The target was excisionase.

Target sequence: MNNIVLLVPNDWVSEKVLIAVTGLKPGTITRARKESWLLGREYLHISPDGNPKPSSECMYNRKAVDQWIEAQKKNQPGAKTA

Starting binder sequence: HERRRVKILMPAYAPEYGVYQMEVQAEGGDPVVVHVKRKDISKAIQEKIENISDDAEVIIRKLKDGSFLVLRFVN

Computed backbone of the complex, before any changes:
């Protein structure tokens, strides 16, 4: 068993780390970027030269994504209506 | 062709998809994110969205594909 270390995670994480900590599937992340998230809030593009292009890889705000998941509690099928 | 008046809480442009991603809120409603294809709206509206510095209210209409149009600014 690997050692367990309490980490203070960065707010902005790679897709692999986002998947690992949230359990979201890659397809869900792709659809959310397109339909539910805001560039600059839940995700942003990153490039080594500081000038990312639309095709540059994404980084994700772990806390913002957690808030987006939490906000869905009120919309669960059959559990509660507003 | 339901038209709704909403306040823009946070505008963003996503060049990857060619859309504005905007958090909006109707009076009495919860904030929601809508996406608006840049090519579906006039240049005048594009420029206003890209230069929002204050609270702005817009009239929007949902399309069959789930995207929205911004029809005009209220103010």
């Amino acid at each position: 068993m690997n050692n367990i270390v309490l980490l203070v995670p960065n707010d902005w994480v790679s897709e692999k780390v986002l998947i690992a900590v949230t359990g979201l599937k890659p397809g869900t992340i792709t659809r959310a970027r397109k339909e539910s998230w805001l560039l600059g809030r839940e995700y942003l593009h990153i490039s080594p030269d500081g000038n990312p292009k639309p095709s540059s890889e994404c980084m994700y705000n772990r806390k913002a994504v957690d808030q987006w998941i939490e906000a869905q509690k009120k919309n669960q099928p059959g559990a509660k209506t507003a | 062709h339901e038209r709704r008046r909403v306040k823009i809480l946070m505008p963003a442009y996503a060049p990857e998809y060619g859309v504005y991603q905007m958090e909006v809120q109707a009076e009495g409603g919860d904030p929601v994110v809508v996406h608006v294809k840049r090519k579906d709206i006039s240049k005048a509206i594009q420029e206003k969205i890209e230069n929002i510095s204050d609270d702005a209210e817009v009239i929007i209409r949902k399309l069959k594909d789930g995207s929205f149009l911004v029809l005009r600014f209220v103010n």

Every structure and every effect on binding described here was computed rather than measured.

## Variant 1: M10E

With M10E, the complex was predicted to be looser than with the starting design. Met10, on the binder's first strand, had rested against the target's Leu38, and with glutamate there the binder could not be placed reliably. Trading a greasy side chain for a charged one beside a leucine may have been costly, at least in this sequence.

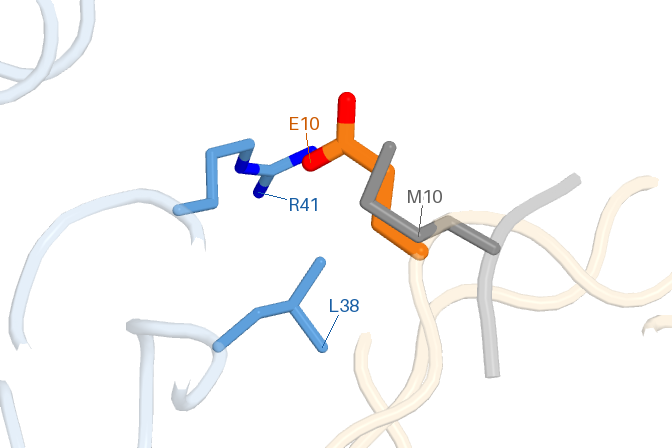
M10E is overlaid on the earlier pose near target Leu38 and Arg41, with the old side chain in gray, the new one in orange and target residues in blue. Throughout, dashed lines are the polar contacts of just the one model drawn; a bond that most other predictions lack is treated as absent in the text.

## Variant 2: Y17D

The computed effect of Y17D on binding was negative. Tyr17, in a binder loop, had made a hydrogen bond to the target's Arg33 and lain against both Arg33 and Lys34. Aspartate might seem a natural partner for two basic residues, but no dependable pose emerged, suggesting that the ring's broad surface mattered more than a complementary charge.

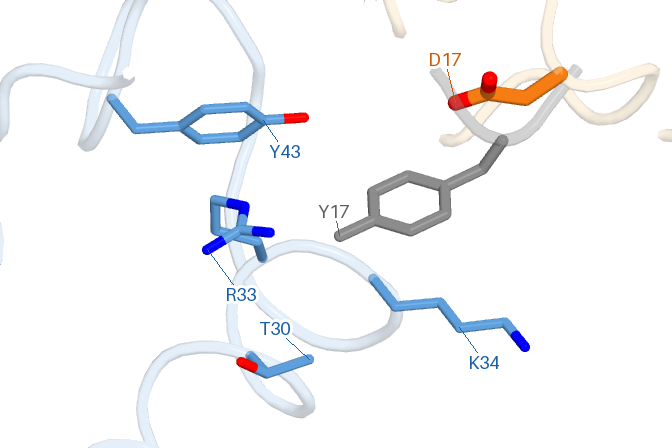
Y17D is overlaid on the earlier pose beside target Thr30, Arg33, Lys34 and Tyr43.

## Variant 3: Y17W/D30Q

Against the target, the Y17W/D30Q variant was expected to perform worse than the starting design. Tryptophan put a larger ring where the binder's Tyr17 had met target Arg33 and Lys34, while glutamine removed the charge from a loop residue that had only grazed target Lys74. The resulting pose was uncertain, and the two edits' effects could not be separated.

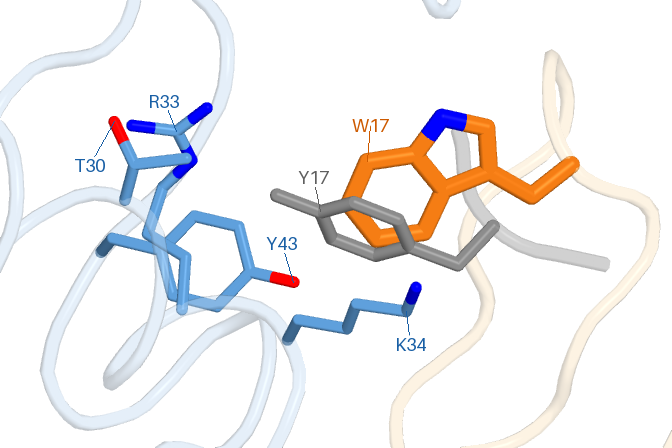
Y17W is superimposed on the earlier pose near target Thr30, Arg33, Lys34 and Tyr43.

## Variant 4: I45V

The complex bearing I45V was predicted to be about as tight as the starting one. This edit shortened a side chain in the binder's first helix by one carbon. Neither isoleucine nor valine kept up any contact with the target, which fit the neutral result. The starting design remained the current lead.

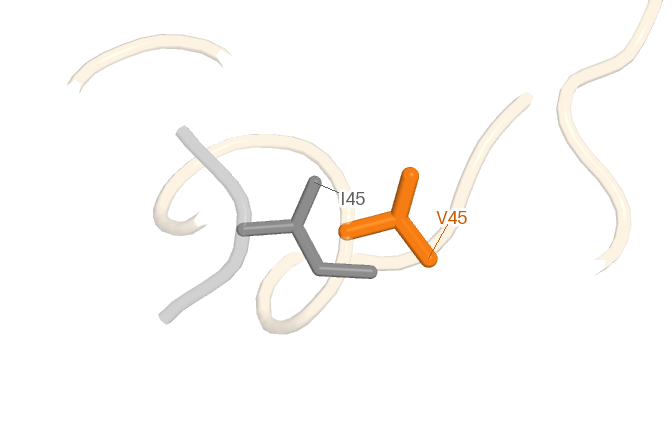
I45V is shown with no target residue close enough to draw.

## Variant 5: Y17F

The modelled effect of Y17F on binding was strongly positive. Removing the hydroxyl cost the hydrogen bond to target Arg33, yet the ring still lay against Arg33 and Lys34 and now reached target Thr30 too. The binder's Val19 also gained contact with target Lys34.

Arginine and lysine carry their charges at the ends of long hydrocarbon stems, and a plain ring probably settled against those stems better than one with a polar tip. This variant became the current lead, and Phe17 was carried forward.

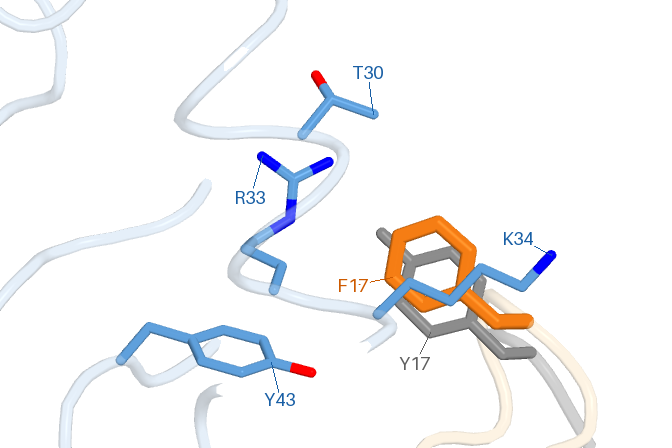
Y17F is shown among target Thr30, Arg33, Lys34 and Tyr43.

## Variant 6: M10E

Made this time alongside Phe17, the M10E variant was predicted to perform far worse than the current lead. The binder's Met10 had still been touching target Leu38, and glutamate again left no trustworthy pose. Better packing in the loop was apparently not enough to offset this edit on the strand.

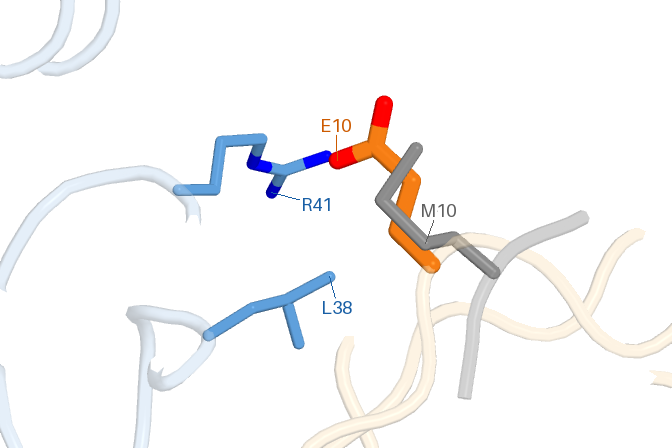
M10E is overlaid on the Phe17 design's pose near target Leu38 and Arg41.

## Variant 7: M10E/H35A

With M10E/H35A, the complex was expected to be far looser than with the current lead. Besides replacing the methionine next to target Leu38, this pair cut back the binder's His35, a third-strand residue that had leaned on target Glu35. No clear binding arrangement emerged. Since M10E alone had already caused a large drop, the alanine's own effect stayed unknown.

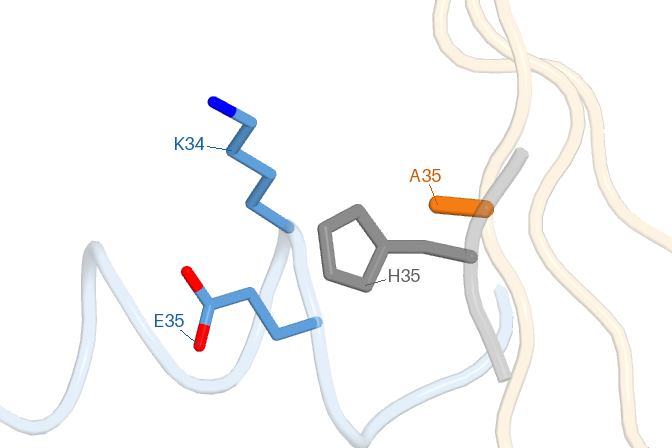
H35A is superimposed on the earlier pose beside target Lys34 and Glu35.

## Variant 8: M10E/V74I

The predicted effect of M10E/V74I on binding was strongly negative. The binder's Val74 sat in a loop with no lasting target contact, so slightly enlarging it offered no obvious compensation for replacing the methionine against target Leu38. As with M10E alone, the binder's placement was uncertain.

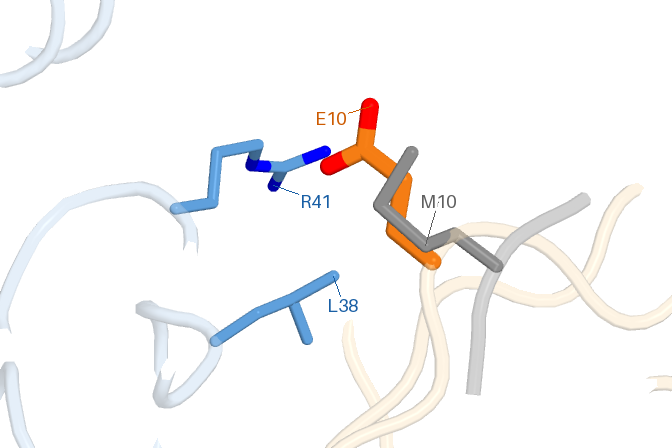
M10E is overlaid on the earlier pose with target Leu38 and Arg41.

## Variant 9: E50K/K62R

Against the target, the E50K/K62R variant was computed to perform far worse than the current lead. One edit reversed a charge on the binder's first helix, and the other exchanged basic residues on its fourth strand. Neither position held a target contact before or after. Binder Val19 did lose touch with target Lys34, but the contacts did not explain how these edits caused so large a drop.

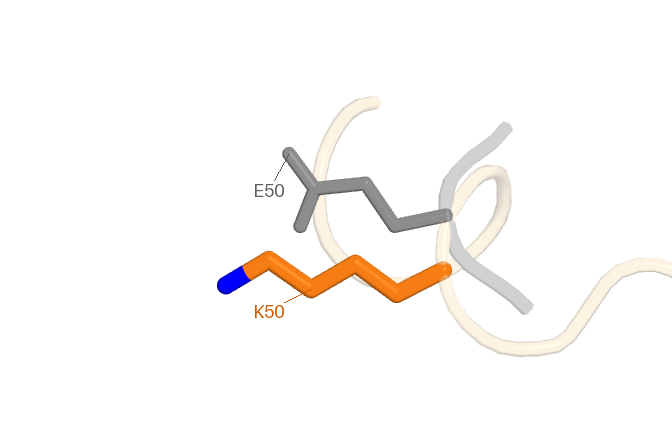
E50K is shown with no target residue near enough to appear.

## Variant 10: A12Y

The complex bearing A12Y was predicted to be much looser than with the current lead. Ala12, on the binder's first strand, had sat against target Leu38, whereas tyrosine met Leu39 instead. Binder Met10 lost target Leu38, and binder Val19 lost target Lys34. New contacts appeared, including binder Glu23 with target Leu38, but the bulky ring seemed to have disturbed a fit that alanine allowed.

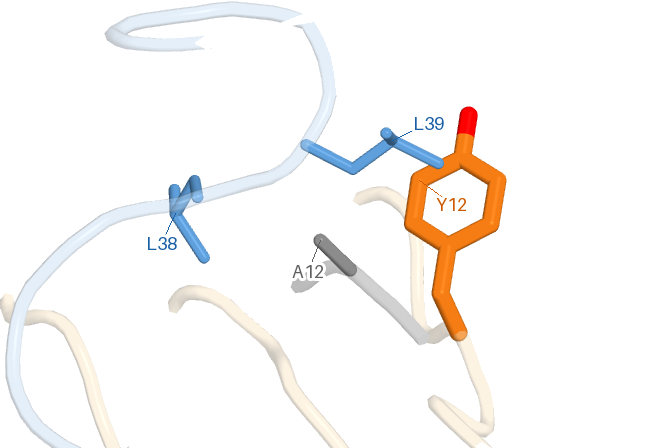
A12Y is shown beside target Leu38 and Leu39.

## Variant 11: H35K

The computed effect of H35K on binding was strongly negative. Where histidine had simply rested on target Glu35, lysine formed a salt bridge with it. Despite some gains elsewhere, the binder's Phe17, Val19 and Gln21 lost their packing against target Thr30, Lys34 and Leu38, respectively. Charged groups must shed water to pair up, and this new pair probably could not repay the lost packing.

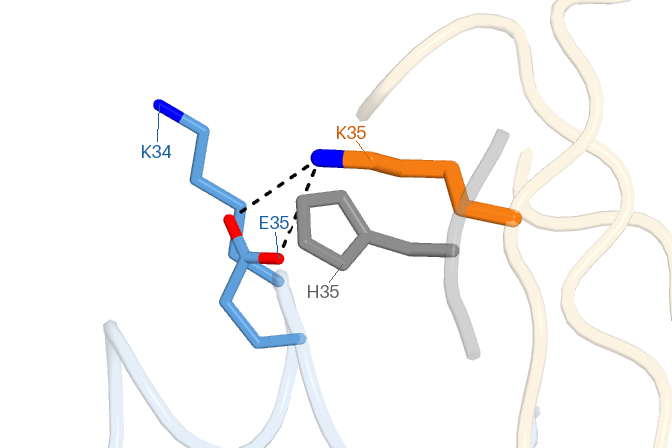
H35K is shown next to target Lys34 and Glu35.

## Variant 12: F17W/D30N

The F17W/D30N variant was expected to perform far worse than the current lead. Tryptophan kept target Arg33 and Lys34 but missed Thr30, and asparagine gave up the contact that binder Asp30 had made with target Lys74. The binder's His35 gained hydrogen bonds to the target backbone, while its Val19 came away from target Lys34. An oversized ring may have shifted the interface, though either edit could have been responsible.

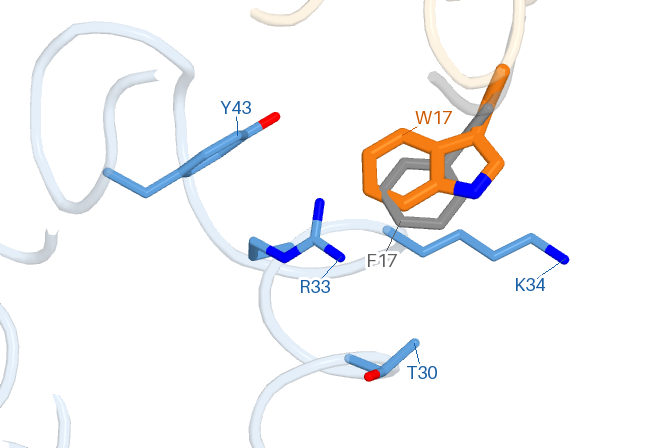
F17W is shown among target Thr30, Arg33, Lys34 and Tyr43.

## Variant 13: F17D/E23L

With F17D/E23L, the modelled complex was far looser than with the current lead. Aspartate replaced the ring that had covered target Thr30, Arg33 and Lys34. On the binder's second strand, leucine removed the charge that had paired with target Arg41. No reliable pose was found, plausibly because both sites lost suitable chemistry at once.

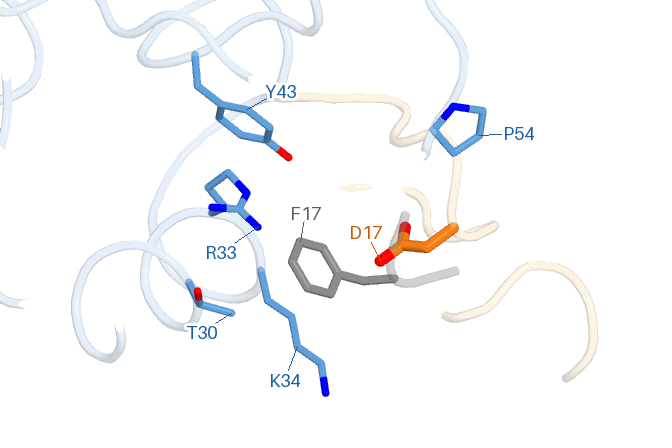
F17D is overlaid on the earlier pose near target Thr30, Arg33, Lys34, Tyr43 and Pro54.

## Variant 14: E16Y

The predicted effect of E16Y on binding was strongly negative. The binder's loop residue Glu16 had formed a salt bridge with target Arg33 and nestled against target His45. Tyrosine brought more bulk and no negative charge, and the binder could no longer be placed with confidence. Losing the charge pair was a likely cause, perhaps compounded by crowding.

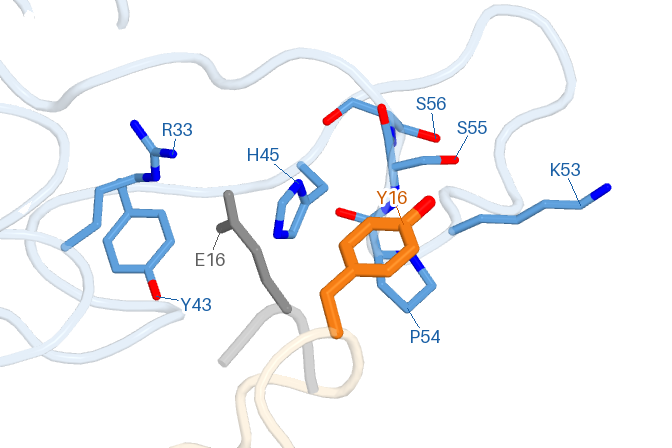
E16Y is superimposed on the earlier pose amid target residues including Arg33, Tyr43, His45 and Pro54.

## Variant 15: M10G/V19N

Against the target, the M10G/V19N variant was computed to fare much worse than the current lead. Glycine left no side chain to reach target Leu38. On the binder's second strand, asparagine exchanged valine's packing against target Lys34 for a hydrogen bond to that residue's backbone, and binder Glu16 gained a hydrogen bond to target His45. These polar gains apparently did not cover the combined nonpolar losses.

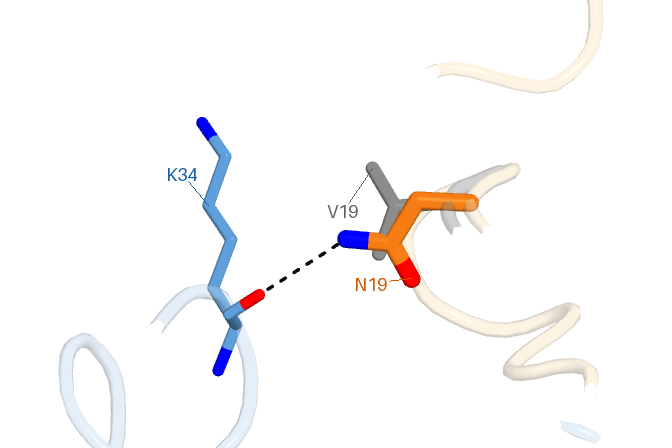
V19N is shown beside target Lys34.

## Variant 16: E16K/F17R

The complex bearing E16K/F17R was predicted to be far looser than with the current lead. The binder's loop lost both the acid that had paired with target Arg33 and the ring that had lain across target Thr30, Arg33 and Lys34. Two positive charges there might well have been repelled by this basic patch, although there was no dependable pose to show it.

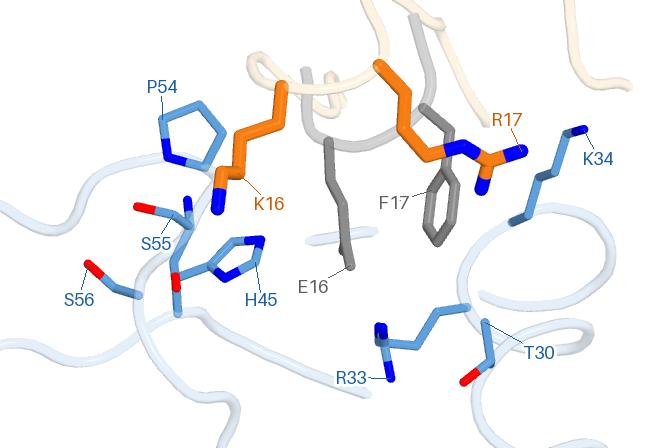
E16K/F17R is overlaid on the earlier pose near target residues including Thr30, Arg33, Lys34 and His45.

## Variant 17: M10E/P11S

The computed effect of M10E/P11S on binding was positive. The binder's Glu10 kept the contact with target Leu38 and added a salt bridge to target Arg41. Its Ser11 only brushed Leu38, where proline had made no steady contact, and its Ala12 now reached target Leu39.

M10E alone had done badly on this same background, so the serine made the difference. Proline restricts the backbone and lacks an amide hydrogen, and replacing it may have let the first strand position the glutamate favorably. P11S was never tried alone. Both edits were carried forward into the current lead.

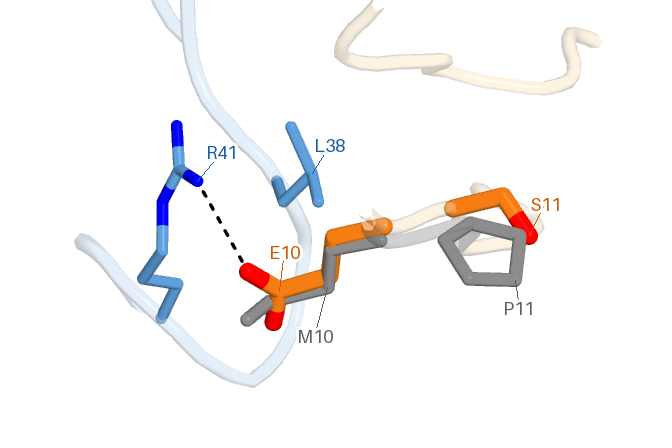
M10E/P11S is shown with target Leu38 and Arg41.

## Variant 18: A14Y/E23D

The A14Y/E23D variant was expected to perform far worse than the current lead. Ala14, on the binder's first strand, had only skimmed target Leu39 and Tyr43, while binder Glu23 had paired with target Arg41. Tyrosine may have been too large, or aspartate too short, but the pose was too uncertain to tell.

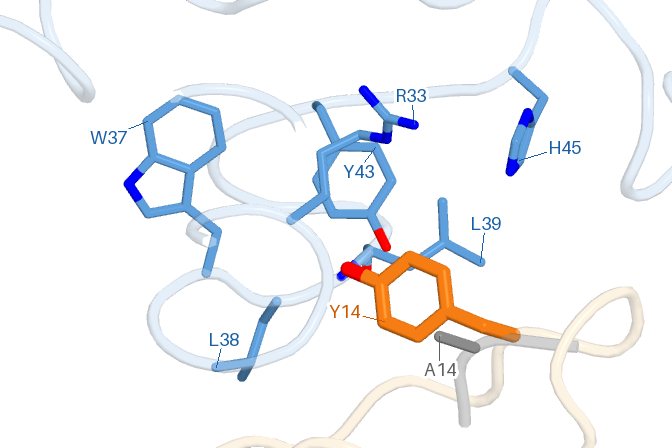
A14Y is overlaid on the earlier pose among target residues including Trp37, Leu38, Leu39 and Tyr43.

## Variant 19: F17Y

With F17Y, the complex was predicted to be far looser than with the current lead. The restored tyrosine touched only target Lys34, losing Thr30 and Arg33. Binder Glu16 lost its salt bridge to target Arg33, and binder Val19 lost target Lys34. New hydrogen bonds from the binder's Glu16 and His35 apparently did not compensate, supporting the idea that the hydroxyl interfered with the loop's fit.

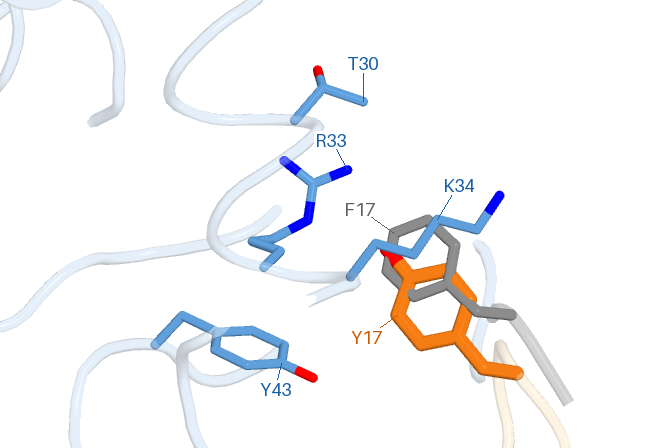
F17Y is shown among target Thr30, Arg33, Lys34 and Tyr43.

## The final design

The best design overall was variant 17, which carried M10E/P11S/Y17F and was predicted to bind far better than the starting design, with a confidently modelled interface.

Final binder sequence: HERRRVKILESAYAPEFGVYQMEVQAEGGDPVVVHVKRKDISKAIQEKIENISDDAEVIIRKLKDGSFLVLRFVN

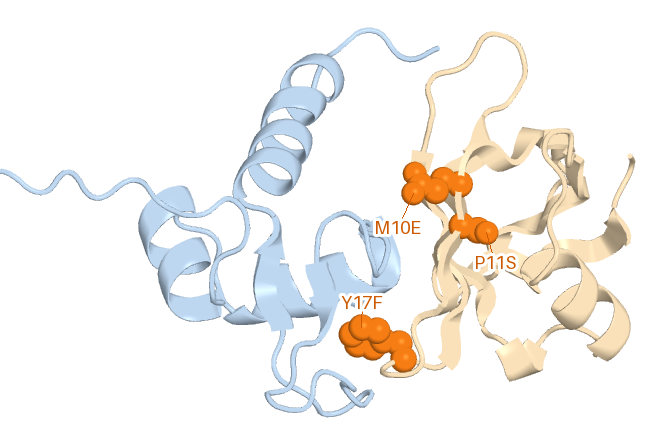
The whole final complex is shown with the target in pale blue, the binder in pale orange and the side chains changed by M10E/P11S/Y17F as orange spheres.

So what did this target want from a binder? The predictions favored phenylalanine at binder position 17, lying across target Thr30, Arg33 and Lys34, with glutamate at 16 to pair with Arg33 and valine at 19 to meet Lys34. Near target Leu38 and Leu39, they favored a small residue at binder position 12. Glutamates at binder positions 10 and 23 both paired with target Arg41, but the one at 10 helped only when serine replaced proline at 11.

The favored design also kept His35 against target Lys34 and Glu35. Its Gln21 hydrogen-bonded to the target's backbone and Tyr43, its Pro15 met target Pro54, and its Val33 met target Ser36 and Leu38, though those three binder positions were never varied.

The predictions argued against tyrosine at binder positions 12, 16 or 17, aspartate at 17 and lysine at 35, and less directly against tryptophan or arginine at 17, which came only in paired edits. More broadly, they disfavored gaining a hydrogen bond or salt bridge at the expense of close packing around the target's Lys34 and Leu38.